User: The target is an ArsR family transcriptional regulator from Rhodobacterales.

Target sequence: MSRQQAERAEAEVPSETGAPGPADLVASAEDAAGFLKALGHEGRLTILCHLSSGPKSVMELETLLSSRQAAVSQQLARLRLEGLVSARREGQAIFYSILDPKVERMVRLLAELFCRRD

Starting nanobody, numbered sequentially along the chain: QVQLVESGGGMVQPGGSLRLSCAASGFTYGYTVDSWVRRAPGKGPEWVSTIDQSGSDIDYADSVKGRFTISRDNAKNTLYLQMNSLKPEDTALYYCAKMIWEGRSESLYWGQGTQVTVSS

Co-folded model of the target and the binder:
């Protein structure tokens, strides 16, 4: 058992030139799990989906989610504090945008996995 | 201008309790959401809890639900985190954060942090 694990770990030294594979994720599992927990809420995921189509203000998000400002603001605070979205001034208004590029990739993957029907 | 100062951190044994405070100075207008965020040694920031201005919308990270209670005292302009049943995994530098929306504007303020250490 331990020798086989050591041999596999040595065979998985792609840090020299190779692209990451699933075995490399084990070393980053804590960070990856944290990222998934940050996305793992219906309201936050819905906000991120809307932001995938472009920057939006908190009032636009309230309208799109049919939710009170308090509920939207709490989820935006979480997303902001997790580093997943940013706020940018454009003219006299502030718009939220996706900051972490992993978010756009994950939202697209989730759409492929859950929204495709034959 | 808003300044935030955390206090109440310290050393405690597993199973113990601490109450963190975050005193805000300065005057705020607009809709406010207050949060606690922690940073464990060698790790990135982890969101802990959030409370809105009215105190009616409260949320917690799964890792602290049932053990931590966020609250606010608007008369004292102070945010609290009651931490019970503390575990070694709760060891971190704890920051308060205040987000304020005025119309389309957003501001985010941070405290300097207070250390919580849970060990035998």
């Amino acid at each position: 058992m331990s020798r086989q694990q050591a041999e596999r770990a040595e065979a998985e030294v792609p840090s020299e030139t190779g692209a990451p594979g699933p075995a490399d994720l084990v070393a980053s599992a804590e960070d990856a799990a944290g990222f998934l927990k940050a996305l793992g809420h219906e309201g936050r995921l819905t906000i991120l989906c809307h932001l995938s189509s472009g920057p939006k203000s908190v009032m636009e998000l309230e309208t799109l989610l049919s939710s009170r400002q308090a509920a939207v603001s709490q989820q935006l605070a979480r997303l902001r504090l997790e580093g997943l979205v940013s706020a940018r001034r454009e003219g006299q208004a502030i718009f939220y945008s996706i900051l972490d590029p992993k978010v756009e990739r994950m939202v697209r993957l989730l759409a492929e996995l859950f929204c495709r029907r034959d | 201008q808003v300044q935030l100062v955390e206090s109440g951190g310290g050393m405690v044994q597993p199973g113990g309790s601490l109450r963190l405070s975050c005193a805000a100075s300065g005057f705020t207008y607009g809709y406010t959401v207050d949060s606690w965020v922690r940073r464990a040694p060698g790790k990135g920031p982890e969101w802990v809890s959030t409370i809105d201005q009215s105190g009616s919308d409260i949320d917690y990270a799964d890792s602290v639900k049932g053990r931590f209670t966020i609250s606010r005292d608007n008369a004292k302009n102070t945010l609290y985190l009651q931490m019970n049943s503390l575990k070694p995994e709760d060891t971190a530098l704890y920051y308060c954060a205040k987000m304020i929306w005025e119309g389309r504007s957003e501001s985010l303020y941070w405290g300097q942090g207070t250390q919580v250490t849970v060990s035998s």

Reply: All structures and outcomes here are computed predictions, not experimental measurements.

User: What do Y31D, D57S and L108Y do to the nanobody?

Reply: Y31 in CDR1 rests on target A70 and S73, D57 in CDR2 contacts target Q74, and L108 in CDR3 lies against target R80 and L81. The variant ranks far worse than the starting design, which remains the parent. No reliable binding mode emerges, and the three effects cannot be separated.

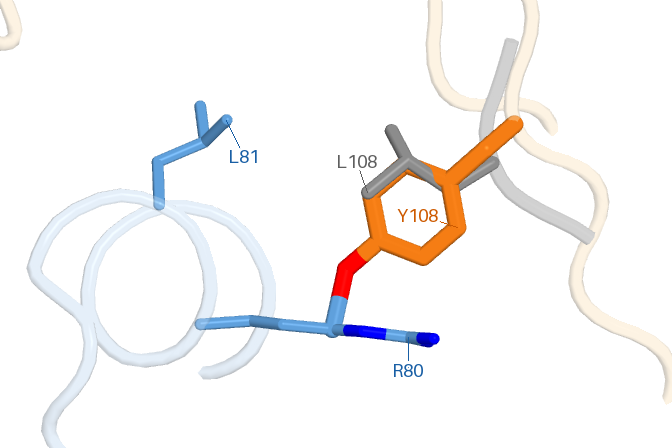
L108Y beside target R80 and L81, with the old side chain gray, the new one orange and target residues blue. Throughout, dashed lines are the polar contacts of just the one model drawn; the text goes by what most predictions agree on, which may be fewer bonds.

User: What about T50H with R104W?

Reply: T50 touches target Q74, and R104 touches target A93 on a strand. The pair is predicted to be harmful and is dropped. The nanobody's placement becomes uncertain, so crowding by the new rings is only a guess.

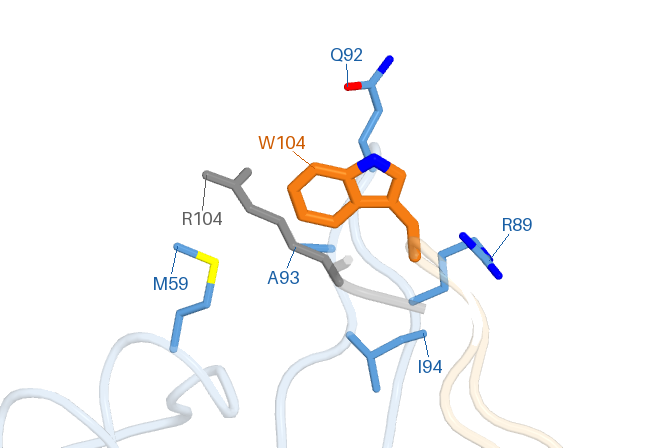
R104W near target R89, Q92, A93 and I94.

User: And M99D with E106D?

Reply: In CDR3, M99 lies against target A77 and R80, while E106 forms a salt bridge with R80 and touches target Y96. Predicted affinity is lower, so the parent stays. There is no dependable structure, but aspartate may be too polar to replace methionine and too short to replace glutamate.

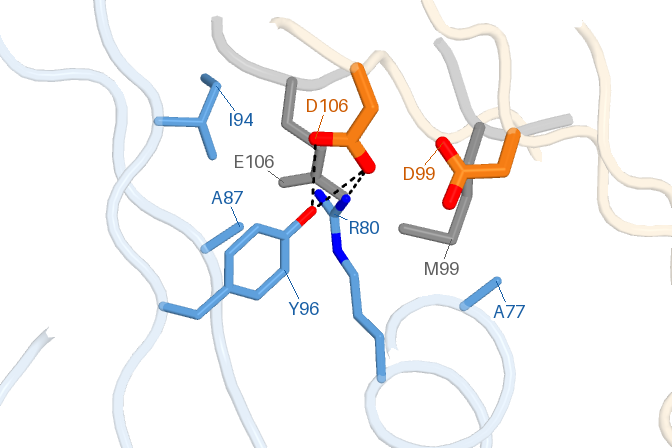
M99D and E106D among target A77, R80, A87, I94 and Y96.

User: How do D57T and I58T fare?

Reply: D57 rests against target Q74 and makes a backbone hydrogen bond with it, while I58 only grazes it. The swaps are predicted to be harmless but bring no gain, and neither is kept. T57 still meets Q74 without the hydrogen bond, and T58 has no lasting contact. This suggests that neither that bond nor the charge at 57 is essential.

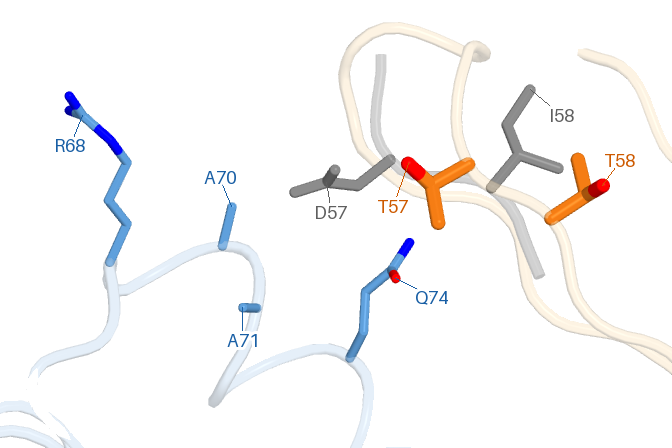
D57T and I58T near target R68, A70, A71 and Q74.

User: What happens with D52N, D57S and E106L?

Reply: D52 in CDR2 brushes target Q74, D57 sits against it, and E106 pairs with target R80. The combination is computed to be strongly unfavorable and is discarded. It yields no trustworthy pose. Leucine cannot form the salt bridge, which may contribute.

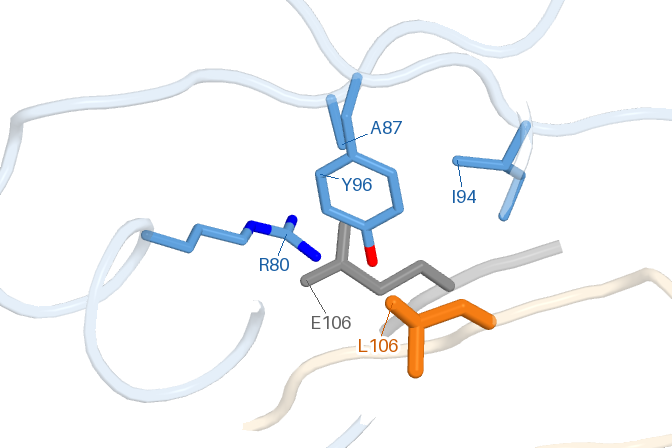
E106L beside target R80, A87, I94 and Y96.

User: What about Y31M and A97L?

Reply: Y31 covers target A70 and S73, and A97 at the base of CDR3 hardly reaches target L81. This trial ranks worse, leaving the parent in place. M31 touches target Q69 and A70 but not S73, and L97 remains marginal. Binder S105 and E106 gain hydrogen bonds to target Q92 and R89, respectively, yet these may not make up for losing the flat ring against the helix.

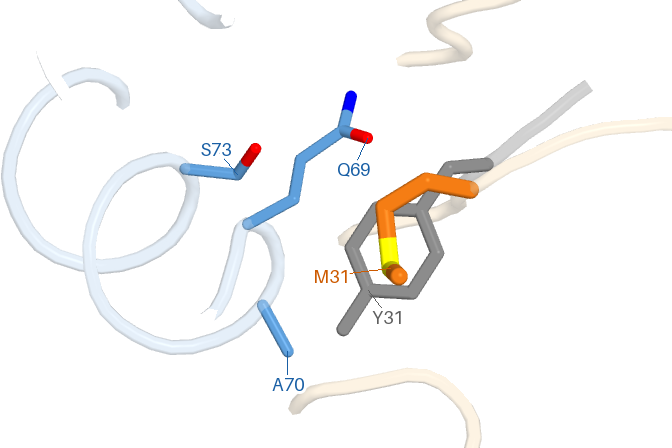
Y31M beside target Q69, A70 and S73.

User: And D57L with R104G?

Reply: D57 contacts target Q74, and R104 leans on target A93. Predicted affinity is higher, and this design becomes the parent. L57 keeps the packing and backbone hydrogen bond with Q74 and also reaches target A70, whose methyl group suits a nonpolar neighbor. G104 forms a main-chain hydrogen bond with the backbone of target I94, perhaps because glycine lets the loop approach the strand. Either swap could account for the gain.

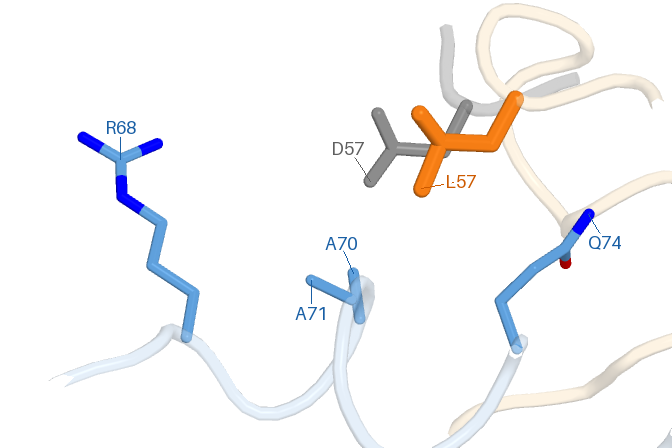
D57L near target R68, A70, A71 and Q74.

User: What do D52N and E102D do?

Reply: D52 only skims target Q74, and E102 in CDR3 has no consistent target partner. The variant ranks far worse and is set aside. It cannot be placed reliably, and the parent's contacts do not explain so large a loss.

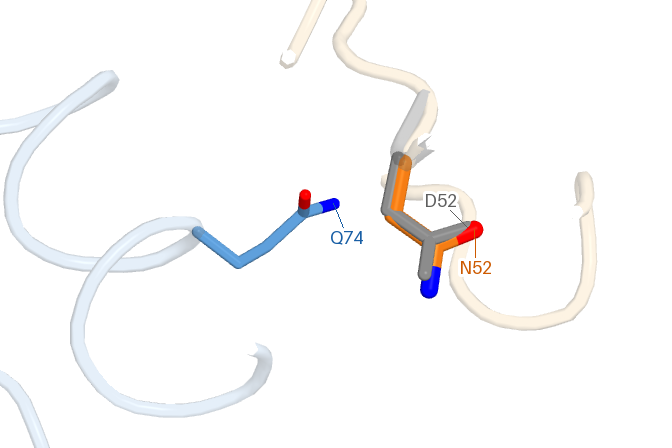
D52N near target Q74, with the variant laid onto the parent's pose.

User: How about G104F with E106W?

Reply: G104 bonds to the backbone of target I94, while E106 touches I94 and pairs with target R80. These swaps are predicted to be very harmful, so the parent stands. No convincing complex forms. Two large rings may crowd the strand, and tryptophan also removes the charge that complements R80.

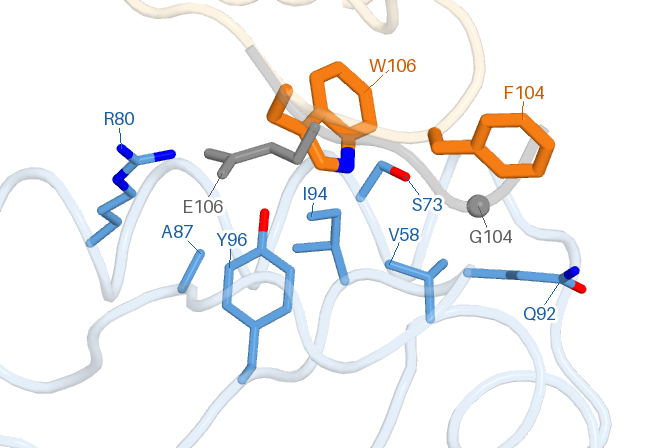
G104F and E106W among target residues including R80, Q92, I94 and Y96.

User: What comes of V33T, I58V and L108K?

Reply: V33 in CDR1 sits on target S73 and A77, I58 grazes target Q74, and L108 meets target L81. Predicted affinity is much lower, and none of the swaps is kept. The pose is unresolved, but a hydroxyl near A77 and a charge near L81 plausibly suit those nonpolar residues poorly.

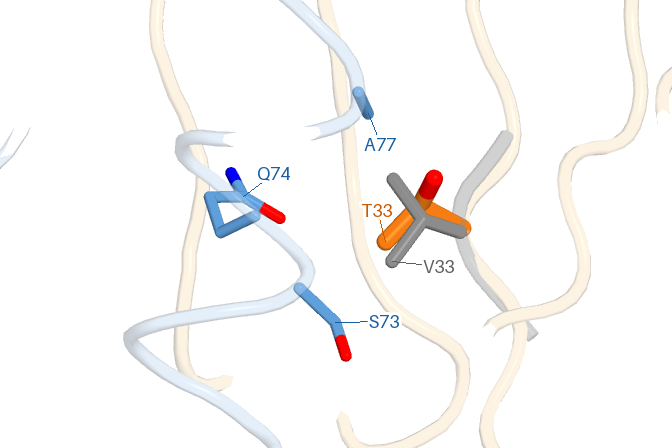
V33T near target S73, Q74 and A77, with the variant laid onto the parent's pose.

User: And L57Y with L108I?

Reply: L57 spans target A70 and Q74, and L108 rests on target L81. The pair is computed to be unfavorable, so both leucines stay. Y57 touches Q74 but loses A70 and the backbone hydrogen bond, I108 scarcely reaches target R80 and L81, and binder V33 loses target S73. Shape probably matters alongside hydrophobicity, since tyrosine is bulkier and isoleucine branches closer to the backbone.

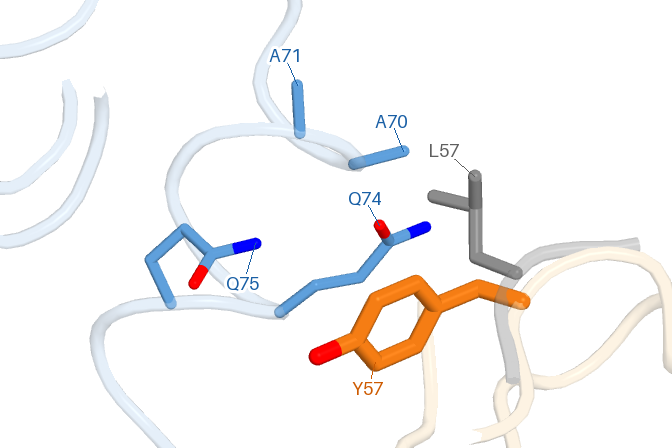
L57Y beside target A70, A71, Q74 and Q75.

User: What about Y29F, D52N and S54D?

Reply: Y29 in CDR1 and S54 in CDR2 make no persistent target contact, and D52 brushes target Q74. This trial ranks far better, and all three swaps pass into the new parent.

F29 and D54 still lack steady partners, and N52 only skims target A70 and Q74. Elsewhere, binder D59 gains a hydrogen bond to target Q74, and binder K43 and L108 gain packing against target E30 and R80, respectively. Binder V33 loses target S73, binder W47 loses target E82, and binder G104 loses its bond to target I94. The benefit may be an indirect resettling of the interface. D52N also appears in two variants that rank far worse, so it cannot be credited alone.

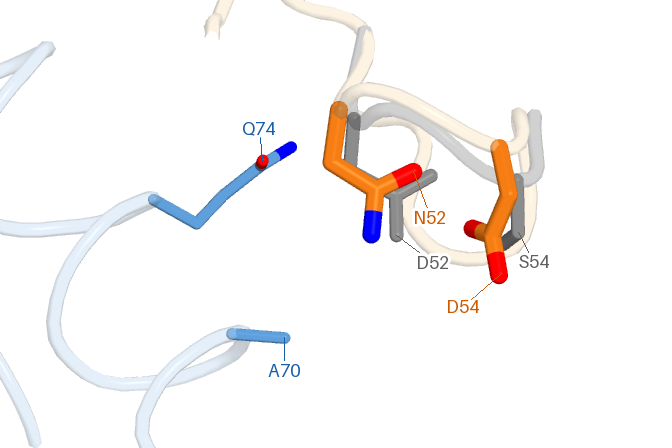
D52N and S54D near target A70 and Q74.

User: How do I58Q, D59L and S105N fare?

Reply: I58 lightly touches target Q74, D59 hydrogen bonds to it, and S105 grazes target R89 and I94. The set is predicted to be very harmful and is not kept. The binding geometry is uncertain, but leucine's side chain cannot hydrogen bond to Q74, which is one possible cause.

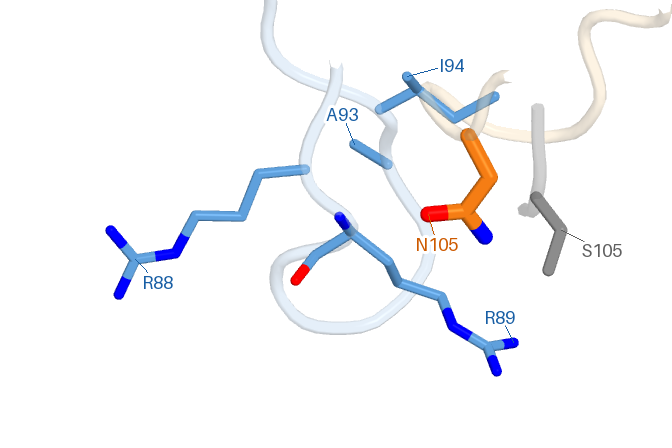
S105N near target R88, R89, A93 and I94, with the variant laid onto the parent's pose.

User: What happens with L57Y and W101F?

Reply: L57 contacts target A70 and Q74, while W101 in CDR3 lies on target S73 and hydrogen bonds to target Y96. Predicted affinity is far lower, and the parent is unchanged. No clear pose emerges. Phenylalanine lacks tryptophan's ring NH donor, though L57Y, present in an earlier loss, may share the blame.

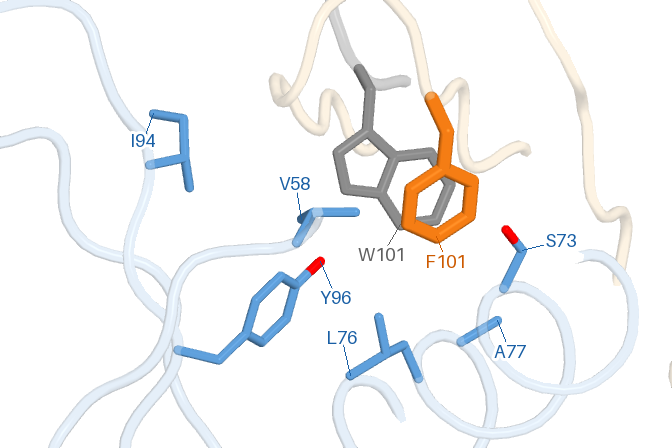
W101F among target V58, S73, L76, A77, I94 and Y96.

User: And S35V, L57Q and E106M?

Reply: S35 just reaches target L81, and L57 lies on target A70 and Q74. E106 now nestles among target R80, A87, I94 and Y96, with a salt bridge to R80 and a hydrogen bond to Y96. The trio is computed to be highly unfavorable and is dropped. Without a reliable structure the cause is tentative, but methionine would give up both polar interactions.

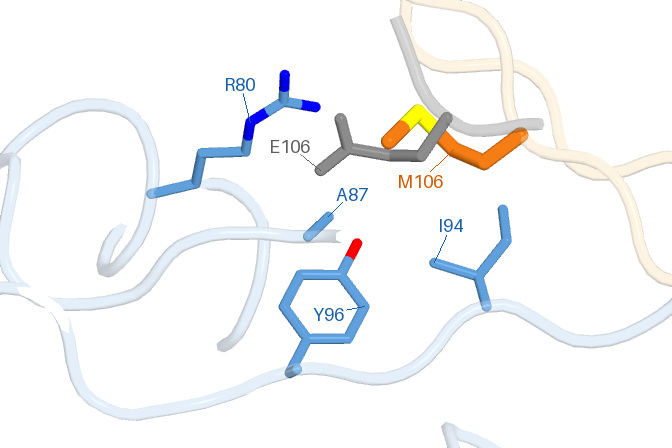
E106M beside target R80, A87, I94 and Y96.

User: What do M99Y, W101V and S105N do?

Reply: M99 rests on target A77 and R80, W101 engages target S73 and Y96, and S105 skims target R89 and I94. The variant ranks far worse, so the parent stays. The nanobody shifts, and none of the new residues holds a steady contact. Binder Y31, K43 and L57 also lose their packing against target S73, E30 and A70, respectively. A bulkier residue at 99 and a smaller one at 101 may spoil the fit that positions the rest.

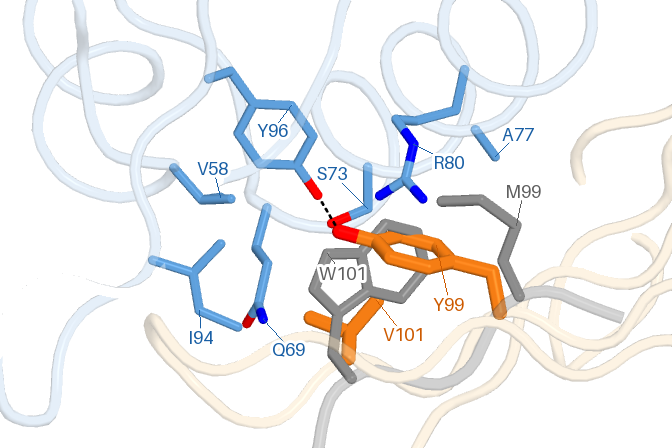
M99Y and W101V with target residues including S73, A77, R80 and Y96.

User: How about D59S with E106M?

Reply: D59 hydrogen bonds to target Q74, and E106 makes polar links to target R80 and Y96. Predicted affinity is much lower, and neither swap is kept. S59 hardly reaches Q74, while M106 lies against target R80 and I94 without either polar link. Binder W101 loses its bond to Y96, and binder Y31 and K43 lose packing against target S73 and E30. Packing alone seems unable to replace these polar interactions.

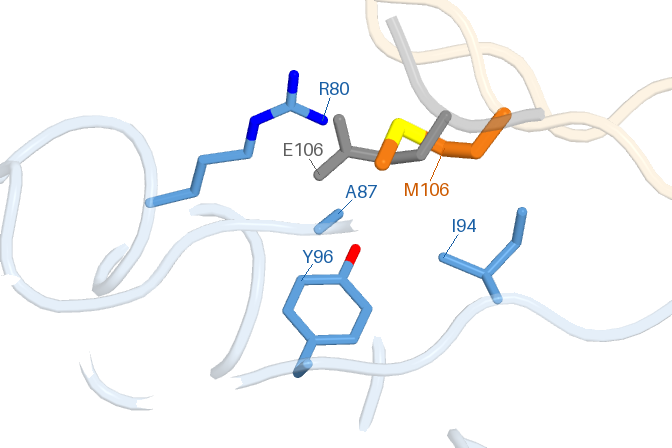
E106M among target R80, A87, I94 and Y96.

User: Which design is best overall, and what does this target want from a binder?

Reply: The best carries Y29F, D52N, S54D, D57L and R104G. It ranks far better than the start and has a confidently predicted interface.

Final sequence: QVQLVESGGGMVQPGGSLRLSCAASGFTFGYTVDSWVRRAPGKGPEWVSTINQDGSLIDYADSVKGRFTISRDNAKNTLYLQMNSLKPEDTALYYCAKMIWEGGSESLYWGQGTQVTVSS

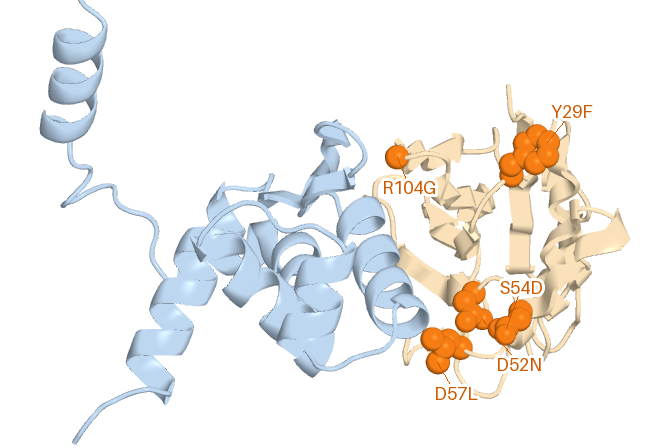
The final complex, with the target pale blue, the binder pale orange and side chains that differ from the start as orange spheres.

The predictions favor aromatic and nonpolar side chains along the target helix from A70 to L81. Binder Y31 and L57 cover the A70 end, binder V33 and M99 meet target A77, and binder L108 and framework W110 meet target L81. Framework W47 rests on target R78.

They also favor specific polar partners: glutamate at binder 106 for target R80 and Y96, tryptophan at 101 for Y96, aspartate at 59 for target Q74, and lysine at 43 for target E30. Glycine at 104 and the trio F29, N52 and D54 accompany gains despite little direct contact in the final model.

The predictions argue against replacing E106, since every variant that does so ranks worse. They also disfavor designs that reshape M99 or W101, remove the ring at 31, put tyrosine at 57, or exchange L108 for a charged, aromatic or differently branched residue. Every trial combines swaps, so these preferences at single positions remain inferences.